The binder covers a largely hydrophobic surface running along one helix of the target, through the following loop and onto nearby strands and a second helix. The target is a LytTR family transcriptional regulator DNA-binding domain-containing protein from Ferruginibacter, possibly just one domain of it. Structures are modeled, and every binding outcome is a prediction drawn from the modeled interface rather than a measurement.

Target: MQTISLNKTAIGLQHLAKNVSALFSAGLPVIRFEEKKEKYFWARPEQICFVVSADHYVKALISYGKQKKWMSRHCTIKDLLGILPGGDFIRLNKFYLLNRSHFAGINEADKILFIDDNFPVPVPHCISKYMLDAVKK

Starting binder: QEEEREREVLRRATRAYRKLRSNHTSLYRELRRAPRNGGGDDAEEIERAYARLRRRMQRFSELLQAFANNQSDAEELFDYLDEFDEVFD

Structure prediction before any mutation:
């Protein structure tokens, strides 16, 4: 059996980088959205179902109680990904961000994505087959 | 000499990580309590502070990984660590 030479410093730094990554992968516990003019809602990440890019801000489908409501935030999807927890949020394309835990299916012919108990979300912009396959698994 | 410099980098990076972890924990706890504090402006300020901290942590992680893989100039990591010591002293 050959002796493997180990660089302890490199291993230590790689481990540290992983630990730093793990620190921020949880994201923010609450994120502020504007429910309507000057009325705000602080959503937990698990309440964010789907996000649509709308020029200089996003529209997010927020689940609270038994209701779902579209709210807005002055940011990009990239900005949101910077503060959201990892693992559940999948960027389908430059227009859509999906919380996979809320995904309930897609009708590709009618271009409608379904959230939870068949809440329909129109998705007129193309979603690649690669991304559709990733979401369905 | 080079091994000692590398050990010093690891020691400084470990200390920076511990301070980042402490700051992250503090900000995360404050945000978790935001709905009970009543002030939306306070939560917004803490959210911005968390976003800045997260960008700093992302840069740190990238610099650590690049240096550990011999893919970057060590000067960038040392500059980060020097700047860090000034901010979180």
């Amino acid at each position: 059996m050959q002796t493997i030479s180990l660089n302890k410093t490199a291993i230590g730094l790689q481990h540290l980088a992983k630990n730093v990554s793990a620190l921020f992968s949880a994201g923010l516990p609450v994120i502020r959205f504007e429910e309507k003019k000057e009325k705000y809602f602080w959503a937990r990440p698990e309440q964010i179902c789907f996000v649509v890019s709308a020029d200089h801000y996003v529209k997010a489908l927020i689940s609270y109680g038994k209701q779902k409501k579209w709210m807005s935030r002055h940011c990009t999807i990239k900005d949101l990904l910077g503060i959201l927890p990892g693992g559940d949020f999948i960027r389908l394309n430059k227009f859509y961000l999906l919380n996979r835990s809320h995904f309930a299916g897609i009708n590709e012919a009618d271009k409608i994505l379904f959230i939870d108990d068949n809440f329909p979300v129109p998705v007129p912009h193309c979603i690649s087959k690669y991304m559709l396959d990733a979401v369905k698994k | 000499q080079e091994e000692e410099r590398e050990r010093e980098v690891l020691r400084r990076a470990t200390r920076a990580y511990r301070k980042l972890r402490s700051n992250h924990t503090s900000l995360y706890r404050e945000l978790r309590r935001a709905p009970r504090n009543g002030g939306g402006d306070d939560a917004e300020e803490i959210e911005r502070a968390y976003a800045r901290l997260r960008r700093r942590m992302q840069r740190f992680s990238e610099l650590l990984q690049a240096f550990a893989n011999n893919q970057s100039d060590a000067e960038e990591l040392f500059d980060y660590l020097d700047e860090f010591d000034e901010v979180f002293d």

This 89-residue minibinder meets the target through its first two helices. Each mutant is made from the template, the best design so far, and all swaps are in the binder.

For the R54L mutant, predicted affinity relative to the template falls. In helix 2, R54 lies against target F24 and G82 and hydrogen-bonds to the backbone of target F24, L81, G82 and L84. Leucine cannot donate those bonds, which probably explains why the mutant finds no reliable placement.

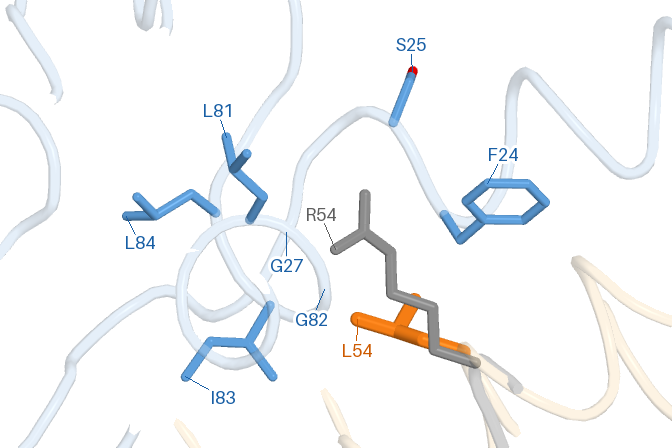
R54L overlaid on the earlier pose near target F24, L81, G82 and L84, with the old side chain gray, the new one orange and target residues blue. Here and below, any dashes link polar atoms that lie close in one sampled model; a bond that most other predictions lack is treated as absent in the text.

The E6R/L64E mutant is built next and is predicted to be a far weaker binder, with no dependable pose. E6 in helix 1 only grazes target T9, whereas L64 in helix 2 rests on target L16 and A17. A charge in that nonpolar patch is the likelier problem, although the swaps are not separated.

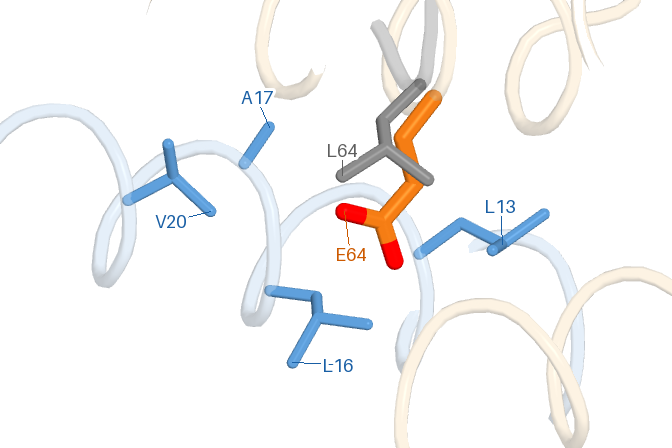
L64E overlaid on the earlier pose beside target L13, L16, A17 and V20.

Together, E47A and R54I in helix 2 are predicted to disfavor binding, and the pose is uncertain. Alanine cannot keep the salt bridge from E47 to target R73, and isoleucine cannot replace the hydrogen bonds of R54. Either loss could contribute.

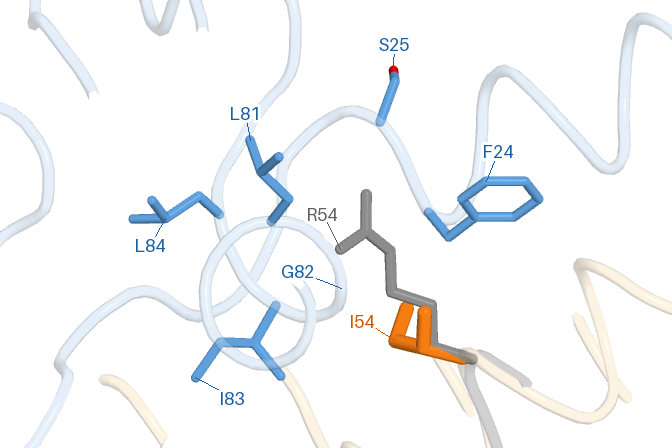
R54I overlaid on the earlier pose near target F24, L81, G82 and L84.

With L20A/E44Q, computed affinity stays about level. Position 20 in helix 1 trades a faint contact with target L23 for one with target F24. In helix 2, neutral Q44 gives up the salt bridge to target R32, while other contacts reshuffle around target L23 and F24. That bridge appears dispensable, at least in this pairing.

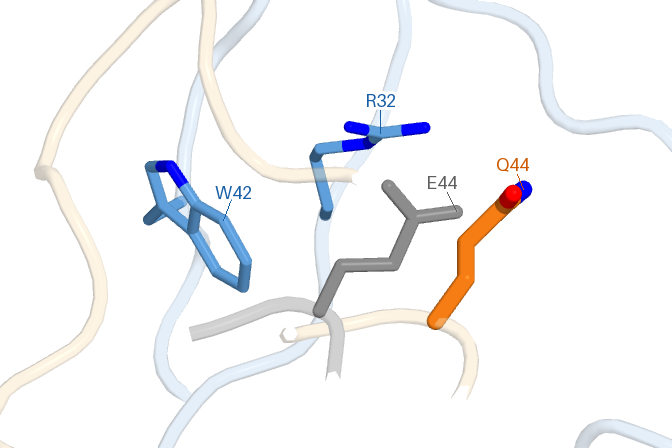
E44Q with target R32 and W42.

The A13Y/G40F mutant is expected to be a weaker binder than the template. A13 in helix 1 brushes target L13 and L16, and loop residue G40 has no lasting target contact. The mutant cannot be placed with confidence. Tyrosine may crowd the interface, or phenylalanine may restrict a flexible loop.

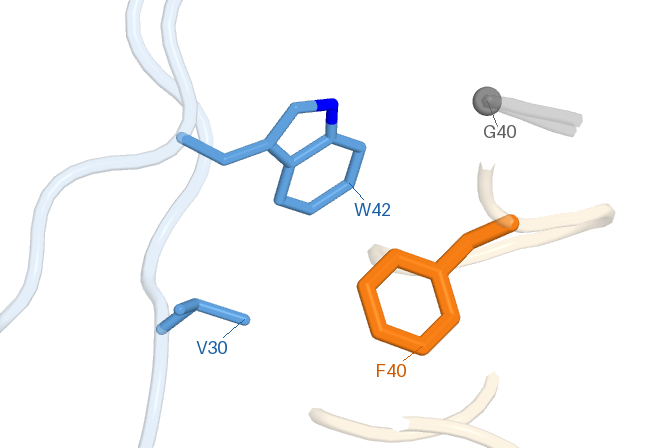
G40F overlaid on the earlier pose near target V30 and W42.

Y28S in helix 1 has a roughly neutral influence on predicted binding. Serine still touches target P29, so the aromatic ring seems unnecessary. Elsewhere, binder E6 gains a hydrogen bond to target N7 and binder Q65 reaches target A17. The template is unchanged.

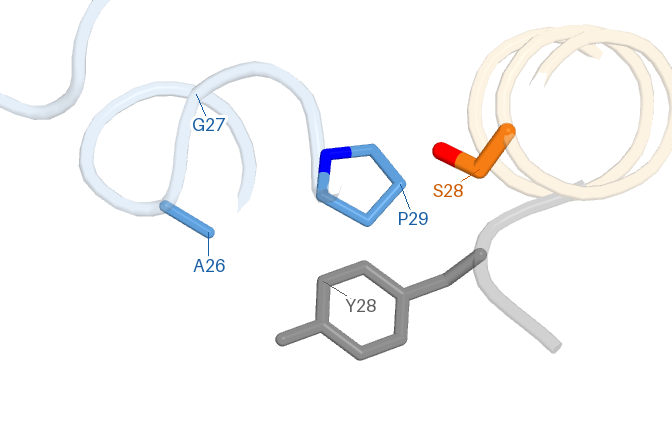
Y28S with target A26, G27 and P29.

For R32E/Q58R, modeled affinity rises. Position 32 in helix 1 still meets target P29, position 58 in helix 2 still meets target F24, and binder Q65 picks up target A17. Arginine can lie along an aromatic ring, and glutamate may suit this fairly basic target, but the contacts do not single out either swap. Both carry forward into the new template.

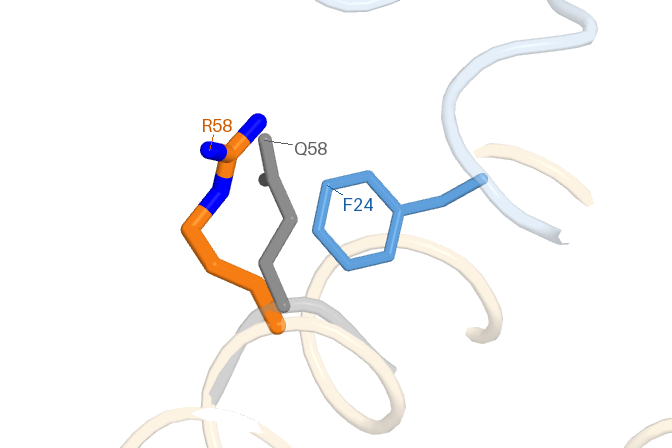
Q58R with target F24.

The N69W mutant is predicted to be neither clearly stronger nor weaker. At the end of the helix 2 contact strip, N69 hydrogen-bonds to target Q14, which tryptophan merely skims. That bond seems to matter little, and the swap is not kept.

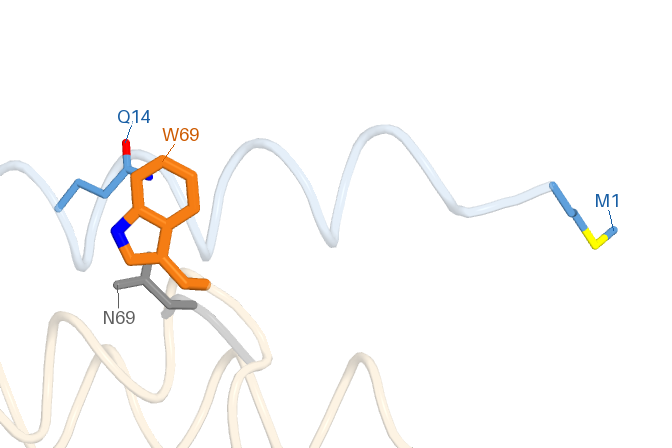
N69W with target M1 and Q14.

A43S, early in helix 2, is computed to disfavor binding. Alanine sits against target W42, while serine leaves that ring and only brushes target R32. Binder L31 also loses target P29. A small nonpolar side chain may suit the tryptophan better than a hydroxyl does.

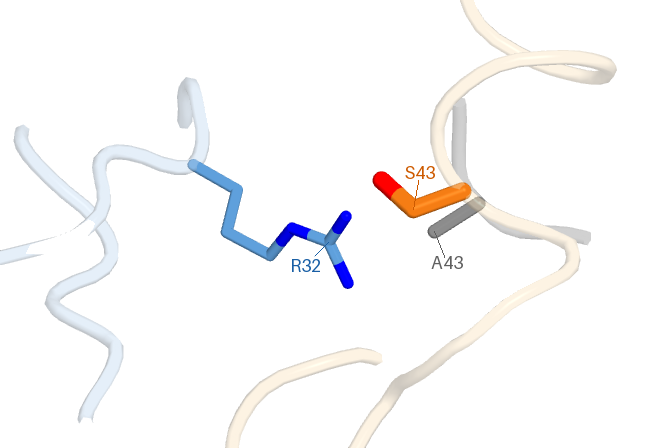
A43S near target R32, with the old binder overlaid on the new pose.

With R58L, predicted affinity drops. Leucine keeps the contact with target F24, although binder L31 slips off target P29. Hydrophobic contact alone seems insufficient here, and the charge or reach of arginine may be what helps.

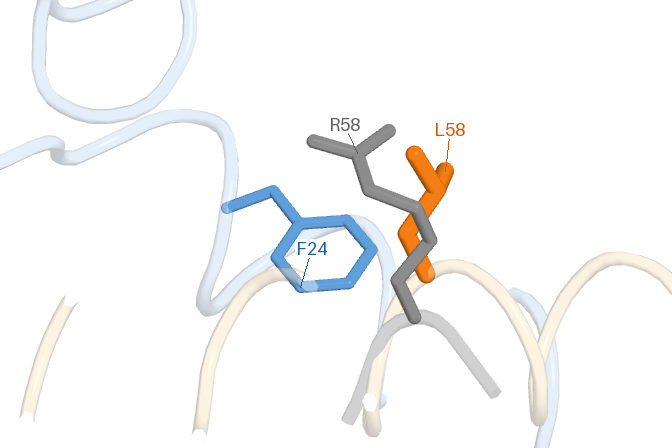
R58L with target F24.

The L64I mutant is modeled as a weaker binder. Isoleucine retains target L16 and A17 and adds target L13, and binder Y28 gains target L28. However, binder L31 loses target P29 and binder A68 loses target Q14. Branching near the backbone may shift how the helix sits, so shape seems to count as well as hydrophobicity.

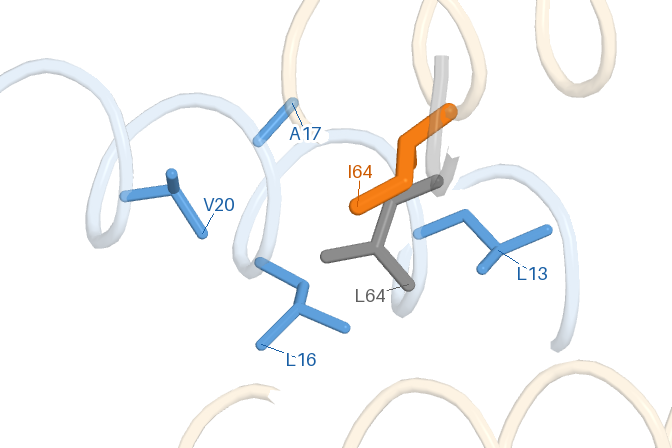
L64I with target L13, L16, A17 and V20.

M57W in helix 2 is predicted to disfavor binding strongly. Flexible methionine fits among target V20, L23 and F24, whereas the tryptophan mutant has no trustworthy pose. Its rigid rings are probably too large for this space.

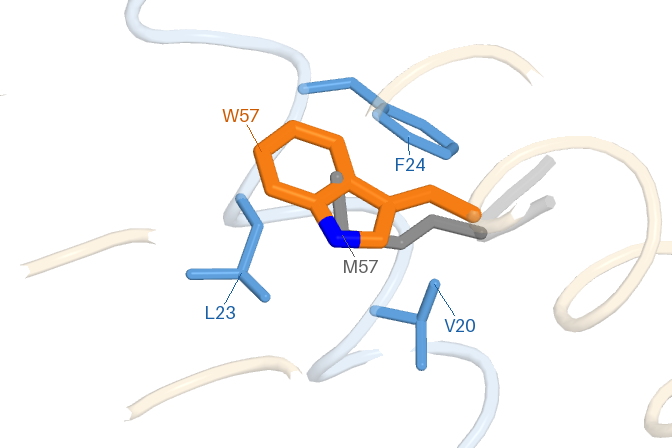
M57W with target V20, L23 and F24.

For R54L, now on the template carrying E32 and R58, expected affinity falls sharply. Here R54 lies on target F24 and hydrogen-bonds to the backbone of target F24 and G82. Leucine again leaves the pose unresolved, supporting a role for the polar tip of arginine.

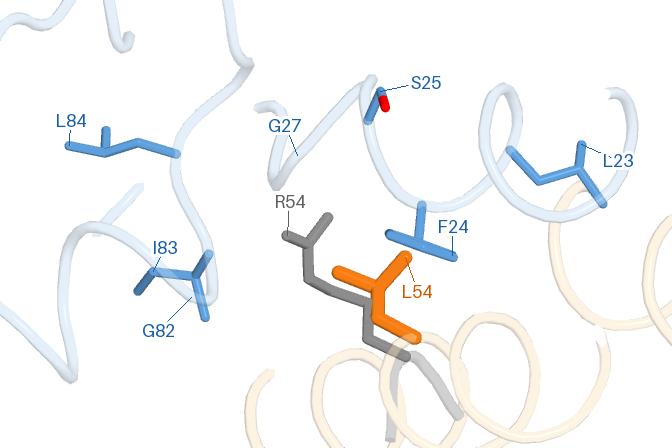
R54L overlaid on the earlier pose near target L23, F24, G82 and L84.

The L10M/A43T mutant is a weaker binder by prediction. In helix 1, methionine keeps target G12 and L13 but loses target T9. Threonine at 43 only grazes target W42, and binder L31 loses target P29. The result echoes A43S, although L10M may share the cost.

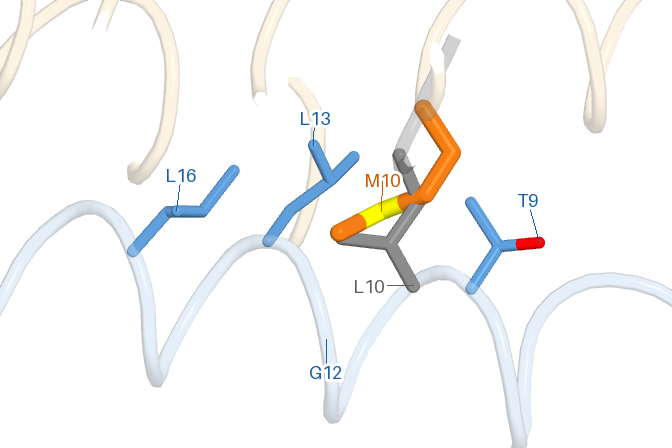
L10M with target T9, G12, L13 and L16.

Y28H and E47P together are computed to impair binding severely, leaving no credible pose. Y28 meets target P29, while E47 contacts target L28 and forms the salt bridge with target R73. Since position 28 tolerated serine earlier, proline is the stronger suspect, as it removes the charge and can kink helix 2.

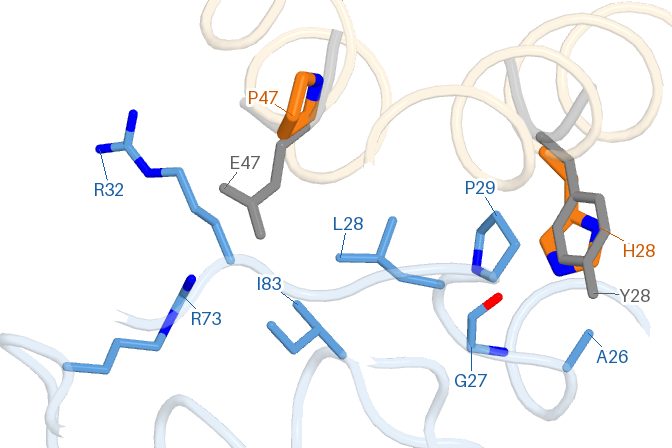
E47P and Y28H overlaid on the earlier pose near target L28, P29, R73 and I83.

For L31N, predicted affinity rises by a large margin. In helix 1, leucine rests on target L28 and P29. Asparagine keeps both, reaches target V30 and hydrogen-bonds to its backbone, while binder Y17 loses target L23. The amide probably satisfies a backbone group that leucine could only cover. This mutant becomes the template.

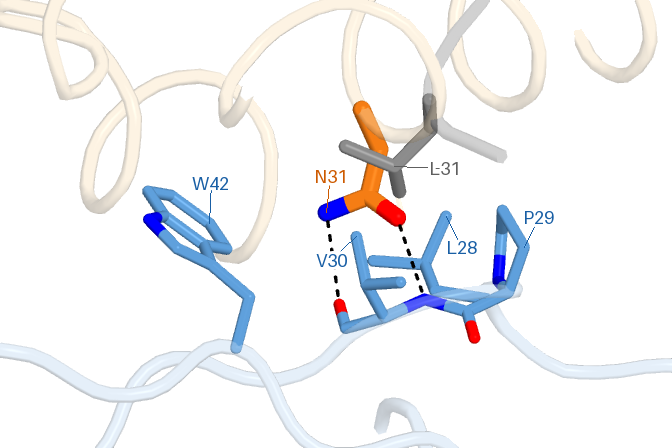
L31N with target L28, P29, V30 and W42.

The G40A mutant is predicted to bind about as well as the template. The loop glycine lightly touches target R32 and W42, and alanine keeps only a faint contact with the arginine. Binder Y17 regains target L23 without evident benefit, and the swap is dropped.

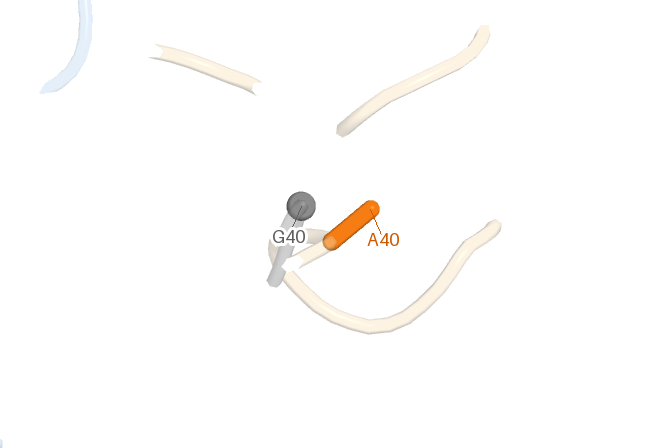
G40A, with no target residue close enough to be drawn.

The best design carries L31N, R32E and Q58R. It is predicted to bind far better than the start, and its interface is modeled with confidence.

Final binder: QEEEREREVLRRATRAYRKLRSNHTSLYRENERAPRNGGGDDAEEIERAYARLRRRMRRFSELLQAFANNQSDAEELFDYLDEFDEVFD

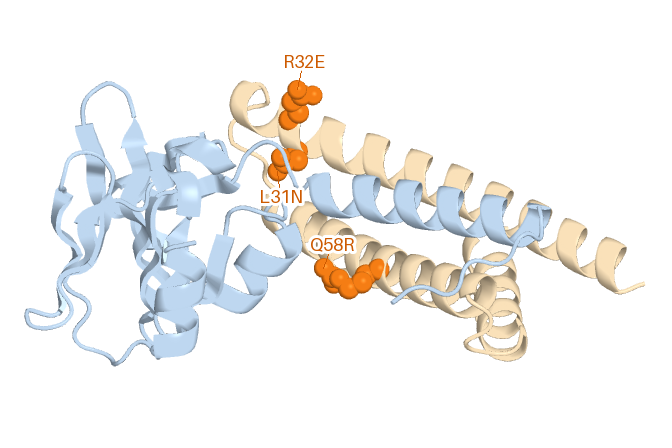
The final complex, with the target pale blue, the binder pale orange and the side chains that differ from the start as orange spheres.

The predictions favor a well-fitted nonpolar surface against the target helix, with polar side chains where target backbone is available. Binder L10, Y17, M57, F60, L64 and F67 cover target L13, L16, V20, L23 and F24. Of these, position 57 favors flexible methionine over tryptophan, and position 64 favors leucine over isoleucine and probably over a charge.

The clearest polar preferences are arginine at 54, bonding to the backbone around target F24 and G82, and asparagine at 31, bonding to that of target V30. R58 beside target F24 is favored over leucine, and its benefit over the start is seen only together with E32. Glutamate at 47, paired with target R73, and alanine at 43 look worth keeping, while positions 28, 44 and 69 appear more forgiving.

The models argue against hydrophobic replacements at 54 and 58 and a hydroxyl at 43. Less certainly, because these were tested only in pairs, they also discourage proline within helix 2 and bulky aromatics at 13 and 40.